The starting design is an antibody Fv that sits across helices and strands of a winged helix DNA-binding domain-containing protein from Streptomycetaceae. All structures and changes in binding described here are computed, not measured.

Target: MNGLDPILHQPTRLTVLAFLSGCQEAEFSVVRDYCQVSDSVLSKTAAGLEAAGHLRARKGYVGKRPRTWLSATPQGRAALAAHLAALQRLVATAEAAGSASGRASDAVSGAEPEPGSAGADG

Starting design: VH: QVQLVQSGAEVKKPGASVKVSCKASGYTFNKYGMHWVRQAPGQGLEWMGRIFPIGGVTKYAPRLQDRVTMTRDTSTSTVYMELSSLRSEDTAVYYCARDFSDEHGYWGQGTTVTVSS VL: DVVMTQSPLSLPVTLGQPASISCKSSQSLYSEYYGTDLNWFQQRPGQSPRRLIYEVDSRDSGVPDRFSGSGSGTDFTLKISRVEAEDVGVYYCMQTSGLNYTFGQGTRLEIK

Structure prediction before any mutation:
């Protein structure tokens, strides 16, 4: 909706992808702790992101114990950036409309949000 | 080599606050959470909470959540733990420790905080 | 919160004899995604804690093979096959499967 990614318009999905975009790879339990959700919720969230191509799950073992690592794909990082840019545009449009209807200084609202507030898309 | 170096000992009065630092080096700071654990004299270990450098996301032990604040400075690879409204029972050694999920356990050297009237 | 209960709380041992410390959790620590997040720490007098065992039975780097961990679900054990003078200290189990991490009360090992 309004350029927003429906896959990422769920708080847990957004949080998982945002965390993983800040690191190369993280263990399932670390992502669980960061997102503060159950194993079940994280598993479903990760499965949804993986089906969309935004996340990769790598399974293996340390000794005989199972271990799952999660990472954001390049597509997932790009999707996050595009989603954030869409949110920033939505806020900027509302601020411009608010300034135009009020008697606030036009020069201040005419100073657009810093270009760096837009999400990177490449 | 991984190192966690903490700030020096502190003496505080009841009702004051203390802020302990933990500077990390030898690894990718954003990759691991940082935990704080304290130990009162003659007592066991108590987990206080954790902070993830990415986003500064925190989880605090319920007993302390009203008085503890953890922050980080990614430019200096340093985490901070601040405990407010100090009481005599907060007298303890405070440790930072890197995420317990990896194959190597790393702890800071400890910071003694003494709360006395 | 997951409650971790150690026994015994005090463990006098004759030098050269085995020692065994029990740790029980109030709920299962097993996960199909990361196994069982149960750790053992040693704290020698006047020192920072040191991890001995992670994930139930994996020895940390530099830990002598006389230390071993075992268990599953809610019941875990740390064993020392032959106690040496340097083993004096307090031993803690800790779980990291819950969102709030918790330690056992500690077991003080002493040479009698």
């Amino acid at each position: 909706m309004n350029g927003l990614d429906p896959i990422l318009h769920q708080p847990t999905r957004l949080t998982v992808l945002a965390f993983l975009s800040g690191c190369q790879e993280a263990e399932f339990s670390v992502v669980r702790d960061y997102c503060q959700v159950s194993d079940s919720v994280l598993s479903k969230t990760a499965a949804g992101l993986e089906a969309a191509g935004h996340l990769r799950a790598r399974k293996g073992y340390v000794g005989k114990r199972p271990r799952t690592w999660l990472s954001a794909t390049p597509q997932g990082r790009a999707a996050l950036a595009a989603h954030l840019a869409a949110l920033q545009r939505l806020v900027a449009t509302a601020e411009a409309a608010g300034s135009a209807s009020g008697r606030a200084s036009d020069a201040v609202s005419g100073a657009e949000p810093e270009p760096g507030s837009a999400g990177a898309d490449g | 080599q991984v190192q966690l170096v903490q700030s020096g000992a502190e003496v505080k009065k009841p009702g004051a606050s203390v802020k302990v630092s933990c500077k990390a080096s030898g690894y990718t700071f954003n990759k691991y959470g940082m935990h704080w654990v304290r130990q009162a004299p003659g007592q066991g270990l108590e987990w206080m909470g954790r902070i993830f450098p990415i986003g500064g996301v925190t989880k605090y032990a319920p007993r302390l959540q009203d008085r503890v604040t953890m922050t980080r400075d990614t430019s200096t690879s340093t985490v901070y733990m601040e405990l407010s409204s100090l009481r005599s029972e907060d007298t303890a050694v405070y440790y930072c420790a890197r995420d317990f999920s990896d194959e190597h356990g790393y702890w800071g050297q400890g910071t003694t905080v003494t709360v006395s009237s | 919160d997951v409650v971790m209960t150690q026994s015994p709380l005090s463990l006098p041992v004759t030098l050269g004899q085995p020692a065994s410390i029990s740790c029980k959790s109030s709920q299962s620590l097993y996960s199909e995604y990361y196994g069982t997040d149960l750790n053992w720490f040693q704290q020698r007098p006047g020192q920072s804690p040191r991890r001995l065992i992670y994930e139930v039975d994996s020895r940390d780097s530099g830990v002598p093979d006389r230390f071993s961990g075992s268990g599953s679900g809610t019941d875990f054990t740390l064993k020392i096959s032959r106690v040496e003078a340097e083993d004096v200290g307090v031993y803690y189990c800790m779980q990291t499967s819950g969102l709030n991490y918790t330690f056992g009360q500690g077991t003080r090992l002493e040479i009698k």

Numbering is sequential along each chain. Antibody residues are marked heavy or light, and unmarked residues are the target's.

Heavy CDR2 rests against Asp33 and Tyr34, with heavy Arg50 forming a salt bridge to Asp33. Light CDR1 covers Phe28 and Asp39, light CDR3 meets Arg32, and acidic light CDR2 faces Arg65 and Arg67. This design is the first reference, the best so far, against which a mutant is judged.

## Mutant 1

What does leucine in place of heavy Ser101 do?

Prediction: The effect is positive, and this mutant becomes the reference. Serine only grazes the target, whereas leucine packs against Ser29 and Val30. Heavy Phe52 gives up Val30, but the added nonpolar surface probably compensates.

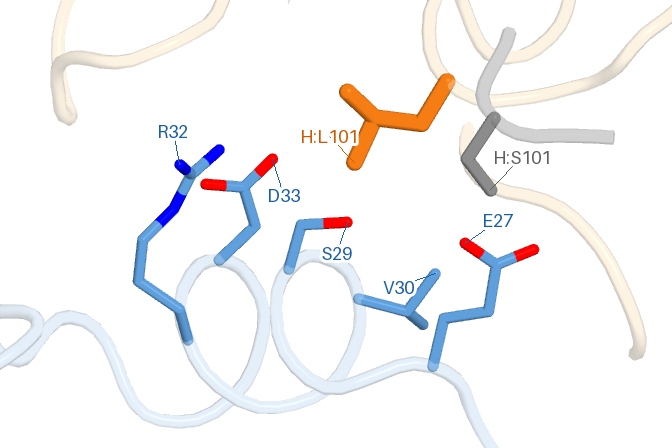
Leucine (orange) in place of heavy Ser101 (gray), with target Ser29 and Val30 (blue). Dashes in these pictures mark polar contacts in a single prediction; a bond that most other predictions lack is treated as absent in the text.

## Mutant 2

What follows from phenylalanine in place of light Tyr34?

Prediction: A strongly negative effect. The ring still meets Phe28 and Ser29, but the hydroxyl's hydrogen bonds to Arg32 and Asp39 vanish. A wholly nonpolar side chain seems ill suited beside these charges.

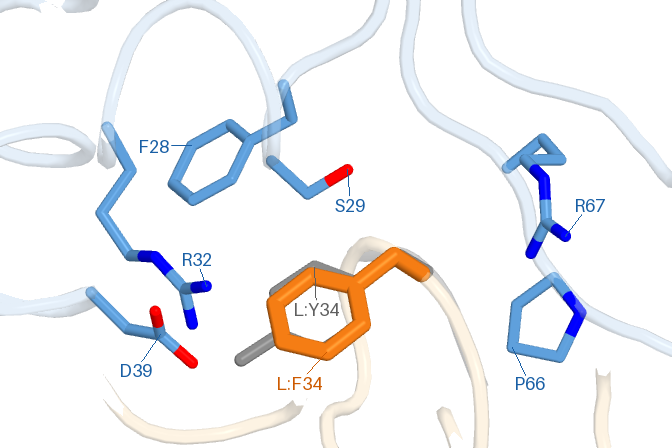
Phenylalanine in place of light Tyr34, with Phe28, Arg32 and Asp39.

## Mutant 3

How does tyrosine in place of light Ser31 fare?

Prediction: The effect is strongly negative. Serine hydrogen-bonds to Asp39, and a ring may be too bulky there. The mutant cannot be placed reliably, so its contacts are unknown.

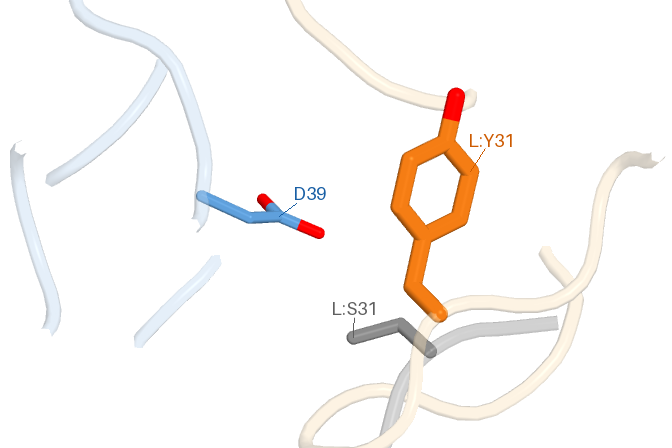
Tyrosine in place of light Ser31, overlaid on the reference pose, with Asp39.

## Mutant 4

What happens with histidine in place of heavy Phe52, aspartate in place of heavy Leu101, arginine in place of light Gly98 and phenylalanine in place of light Tyr101?

Prediction: Together they have a negative effect, and the pose shifts. Heavy Asp101 trades packing for a salt bridge to Arg67 but approaches like-charged Glu27. Heavy His52 meets Val30 instead of Asp33 and Tyr34, light Phe101 loses the hydrogen bond to Asp33, and light Arg98 finds no lasting partner. No single cause can be isolated.

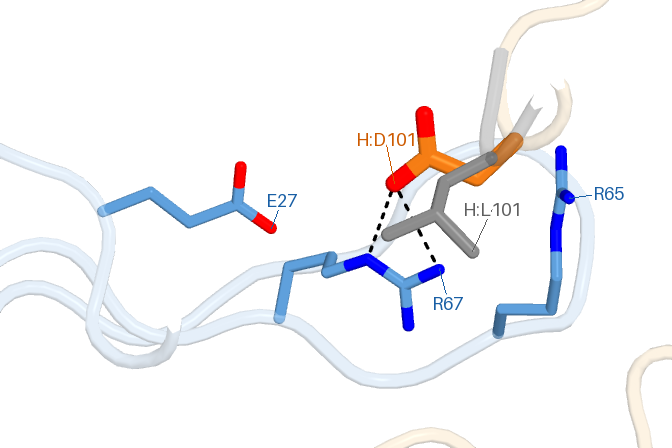
Aspartate in place of heavy Leu101, with Glu27 and Arg67, the reference overlaid on the new pose.

## Mutant 5

What does histidine in place of light Tyr33 change?

Prediction: A positive effect makes this the reference. The smaller ring leaves Asp39 and Ser43, keeps Phe28 and the backbone pairing with Thr68, and adds side-chain packing and hydrogen bonding to Thr68. That fit may help, as may a new salt bridge from light Glu32 to Lys59.

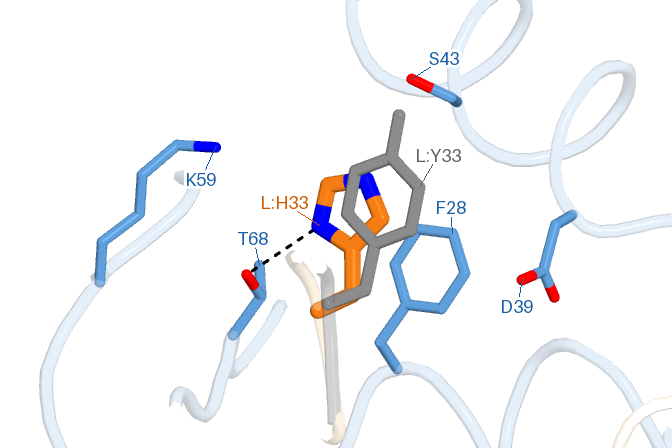
Histidine in place of light Tyr33, with Phe28, Ser43, Lys59 and Thr68.

## Mutant 6

What comes of isoleucine in place of heavy Gly55, histidine in place of both heavy Leu101 and light Ser31, and tryptophan in place of light Tyr34?

Prediction: The combined effect is strongly negative. No dependable pose emerges to explain it. Crowding is plausible, since larger side chains replace those meeting Ser29, Arg32 and Asp39.

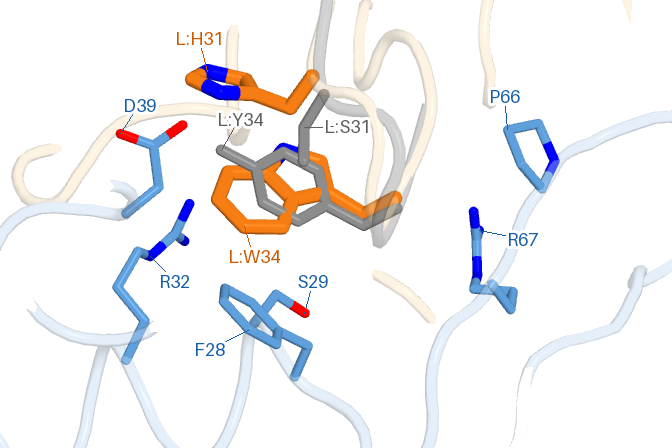
Tryptophan in place of light Tyr34 and histidine in place of light Ser31, with Arg32 and Asp39.

## Mutant 7

What about threonine in place of heavy Lys59?

Prediction: The effect is neutral, so the reference stays. Threonine hydrogen-bonds to Gln36, which lysine only brushes. Heavy Arg50 loses its bond to the Asp33 backbone, perhaps cancelling the gain.

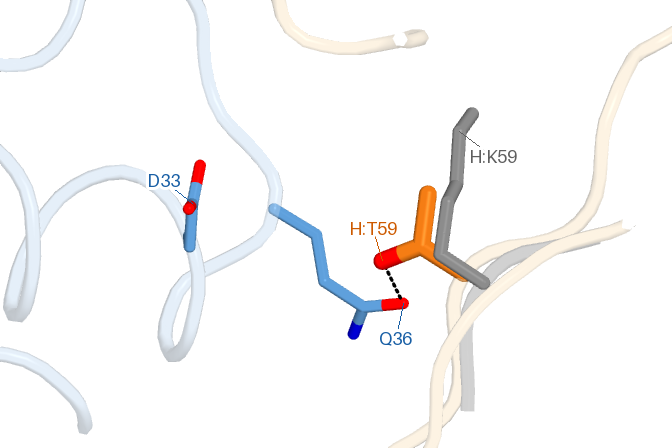
Threonine in place of heavy Lys59, with Asp33 and Gln36.

## Mutant 8

What results from isoleucine in place of heavy Val57, serine in place of heavy Leu101, tyrosine in place of light His33 and glycine in place of light Ser97?

Prediction: The set has a strongly negative effect. Heavy Ile57 and light Gly97 preserve existing contacts, but heavy Ser101 lets go of Ser29, and light Tyr33 lacks histidine's side-chain bond to Thr68. Undoing both earlier gains probably contributes.

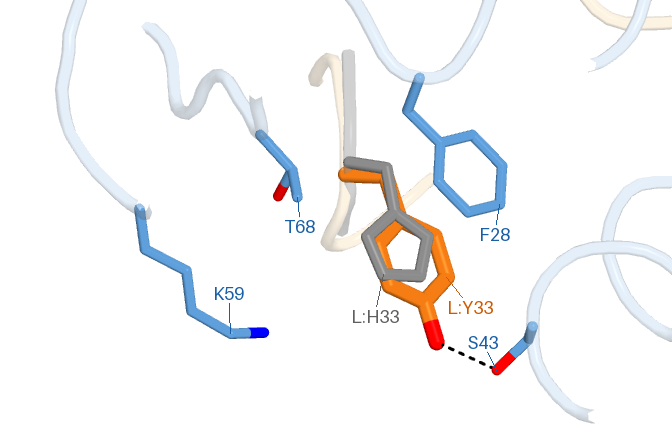
Tyrosine in place of light His33, with Phe28, Ser43 and Thr68.

## Mutant 9

How does arginine in place of light Gly35 fare?

Prediction: Its effect is strongly negative. Glycine hardly reaches the target. Arginine packs against Val62 and Arg65 but brings positive charge beside Arg65 and Arg67, and repulsion likely outweighs the packing.

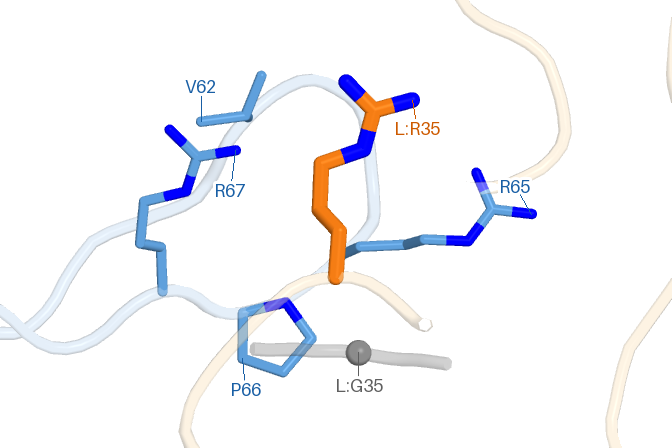
Arginine in place of light Gly35, with Val62, Arg65 and Arg67.

## Mutant 10

What happens with alanine in place of both heavy Gly33 and light Asp60, serine in place of heavy His104 and tyrosine in place of light Ser97?

Prediction: The effect is positive, and all four enter the reference. Light Tyr97 keeps the backbone bond to Arg32 and adds packing against Asp39. Elsewhere, light Asp37 gains a salt bridge to Arg32. The other substituted residues make no persistent target contact but could act indirectly, so the credit stays with the group.

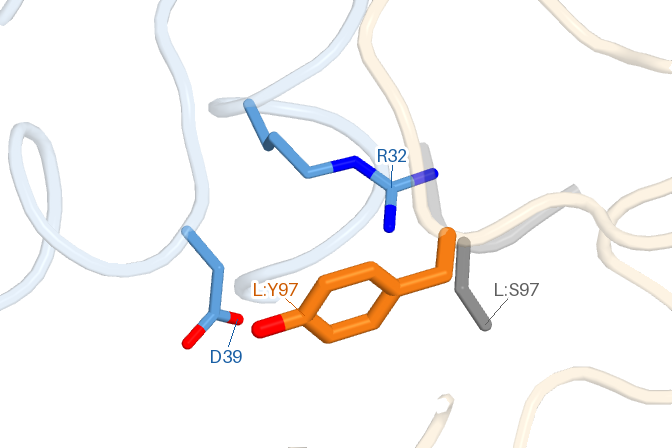
Tyrosine in place of light Ser97, with Arg32 and Asp39.

## Mutant 11

What follows from isoleucine in place of heavy Phe52, alanine in place of light Tyr34, arginine in place of light Glu55 and leucine in place of light Ser58?

Prediction: A strongly negative effect results. Heavy Ile52 loses Asp33, and light Ala34 retains almost none of tyrosine's contacts. Light Arg55 pairs with Glu27 but forfeits the salt bridges to Arg65 and Arg67, while light Leu58 swaps a hydrogen bond to Arg65 for packing against Val62. Any of these could contribute.

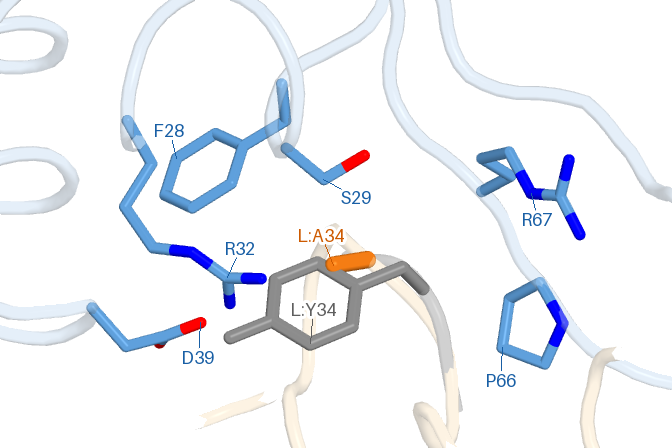
Alanine in place of light Tyr34, with Phe28, Arg32 and Asp39.

## Mutant 12

What does methionine in place of light Ser31 do?

Prediction: The effect is strongly negative. Packing replaces the hydrogen bond to Asp39, and light Tyr97 loses touch with that residue. Taken with mutant 3, this suggests that Asp39 prefers a small polar partner here.

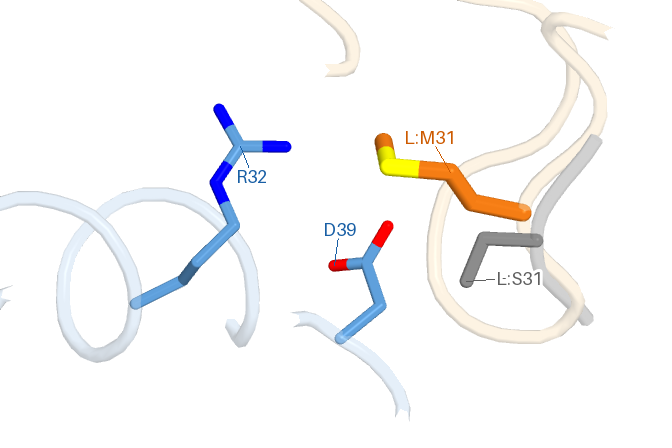
Methionine in place of light Ser31, with Arg32 and Asp39.

## Mutant 13

What comes of alanine in place of heavy Phe52, aspartate in place of heavy Leu101, tyrosine in place of light His33 and threonine in place of light Leu99?

Prediction: Their joint effect is strongly negative. All the replaced residues pack against the target, so lost packing is plausible, but the mutant's pose is too uncertain to tell.

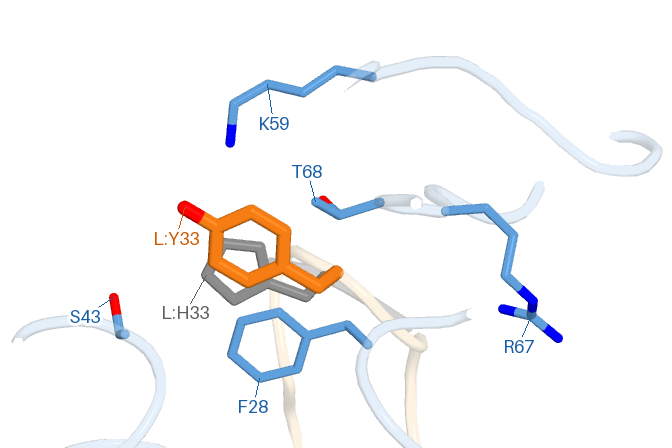
Tyrosine in place of light His33, overlaid on the reference pose, with Phe28 and Thr68.

## Mutant 14

What about serine in place of light His33?

Prediction: Here the effect is negative. Contact with Phe28 and backbone bonding to Thr68 survive, but the side-chain contacts with Thr68 go, suggesting that serine is too short. Light Glu55 also loses its salt bridge to Arg65.

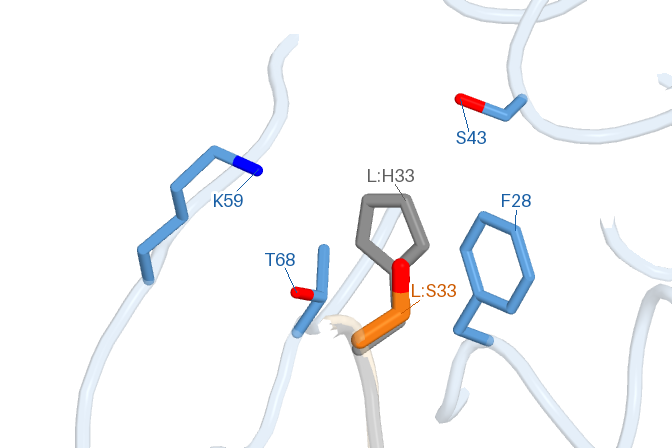
Serine in place of light His33, with Phe28 and Thr68.

## Mutant 15

How does aspartate in place of light Glu55 fare?

Prediction: A neutral effect leaves the reference unchanged. The shorter acid loses the salt bridge to Arg65 but still packs there and pairs with Arg67, which apparently suffices.

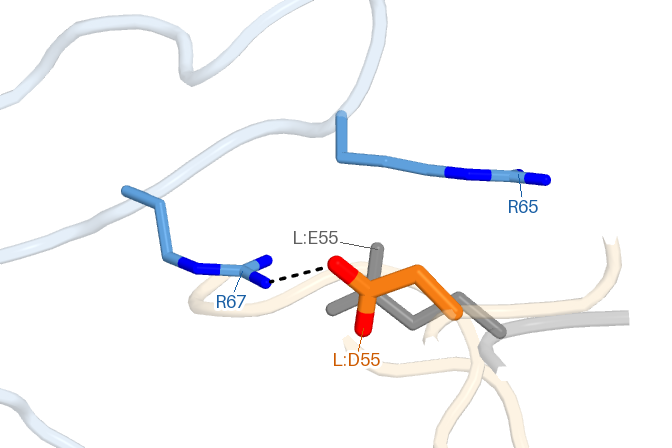
Aspartate in place of light Glu55, with Arg65 and Arg67.

## Mutant 16

What does asparagine in place of light Tyr34 do?

Prediction: The effect is roughly neutral, and the reference stands. Asparagine gives up Phe28, Arg32 and Asp39 but hydrogen-bonds to the Ser29 backbone. Hydrogen bonding may therefore matter more here than a ring, although phenylalanine is tested against an earlier reference.

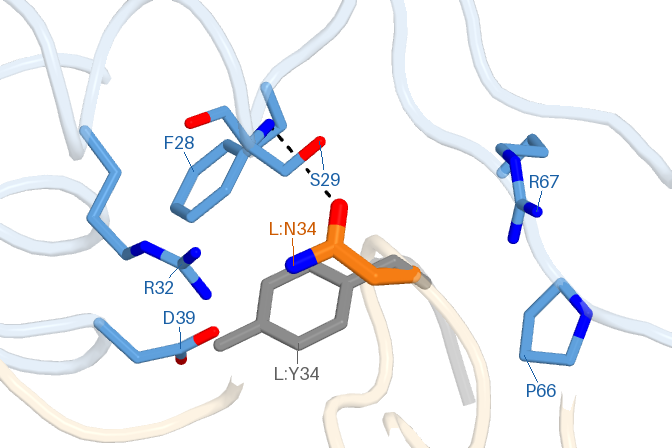
Asparagine in place of light Tyr34, with Ser29, Arg32 and Asp39.

## What the target wants

Mutant 10 is best overall, with a strongly positive predicted effect relative to the start. It carries heavy Ala33, heavy Leu101, heavy Ser104, light His33, light Ala60 and light Tyr97.

Final design: VH: QVQLVQSGAEVKKPGASVKVSCKASGYTFNKYAMHWVRQAPGQGLEWMGRIFPIGGVTKYAPRLQDRVTMTRDTSTSTVYMELSSLRSEDTAVYYCARDFLDESGYWGQGTTVTVSS VL: DVVMTQSPLSLPVTLGQPASISCKSSQSLYSEHYGTDLNWFQQRPGQSPRRLIYEVDSRASGVPDRFSGSGSGTDFTLKISRVEAEDVGVYYCMQTYGLNYTFGQGTRLEIK

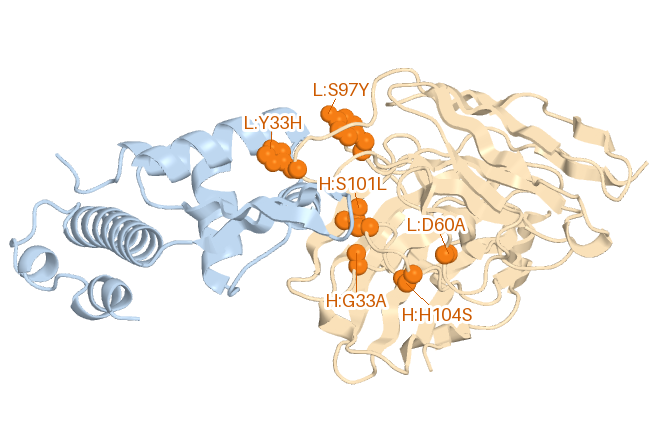
The final complex, with the target pale blue, the binder pale orange and substituted side chains as orange spheres.

The predictions favor a polar, closely fitted light CDR1: serine at light 31 for Asp39, histidine at light 33 for Phe28 and Thr68, and tyrosine or asparagine at light 34. They also favor leucine at heavy 101 over Ser29 and Val30, and either acid at light 55 facing the arginines. Heavy Arg50, heavy Phe52 and light Tyr101 surround Asp33, and light Tyr97 covers Asp39, though none is tested alone. The predictions disfavor bulk at light 31, a purely nonpolar ring at light 34, and positive charge near Arg65 and Arg67.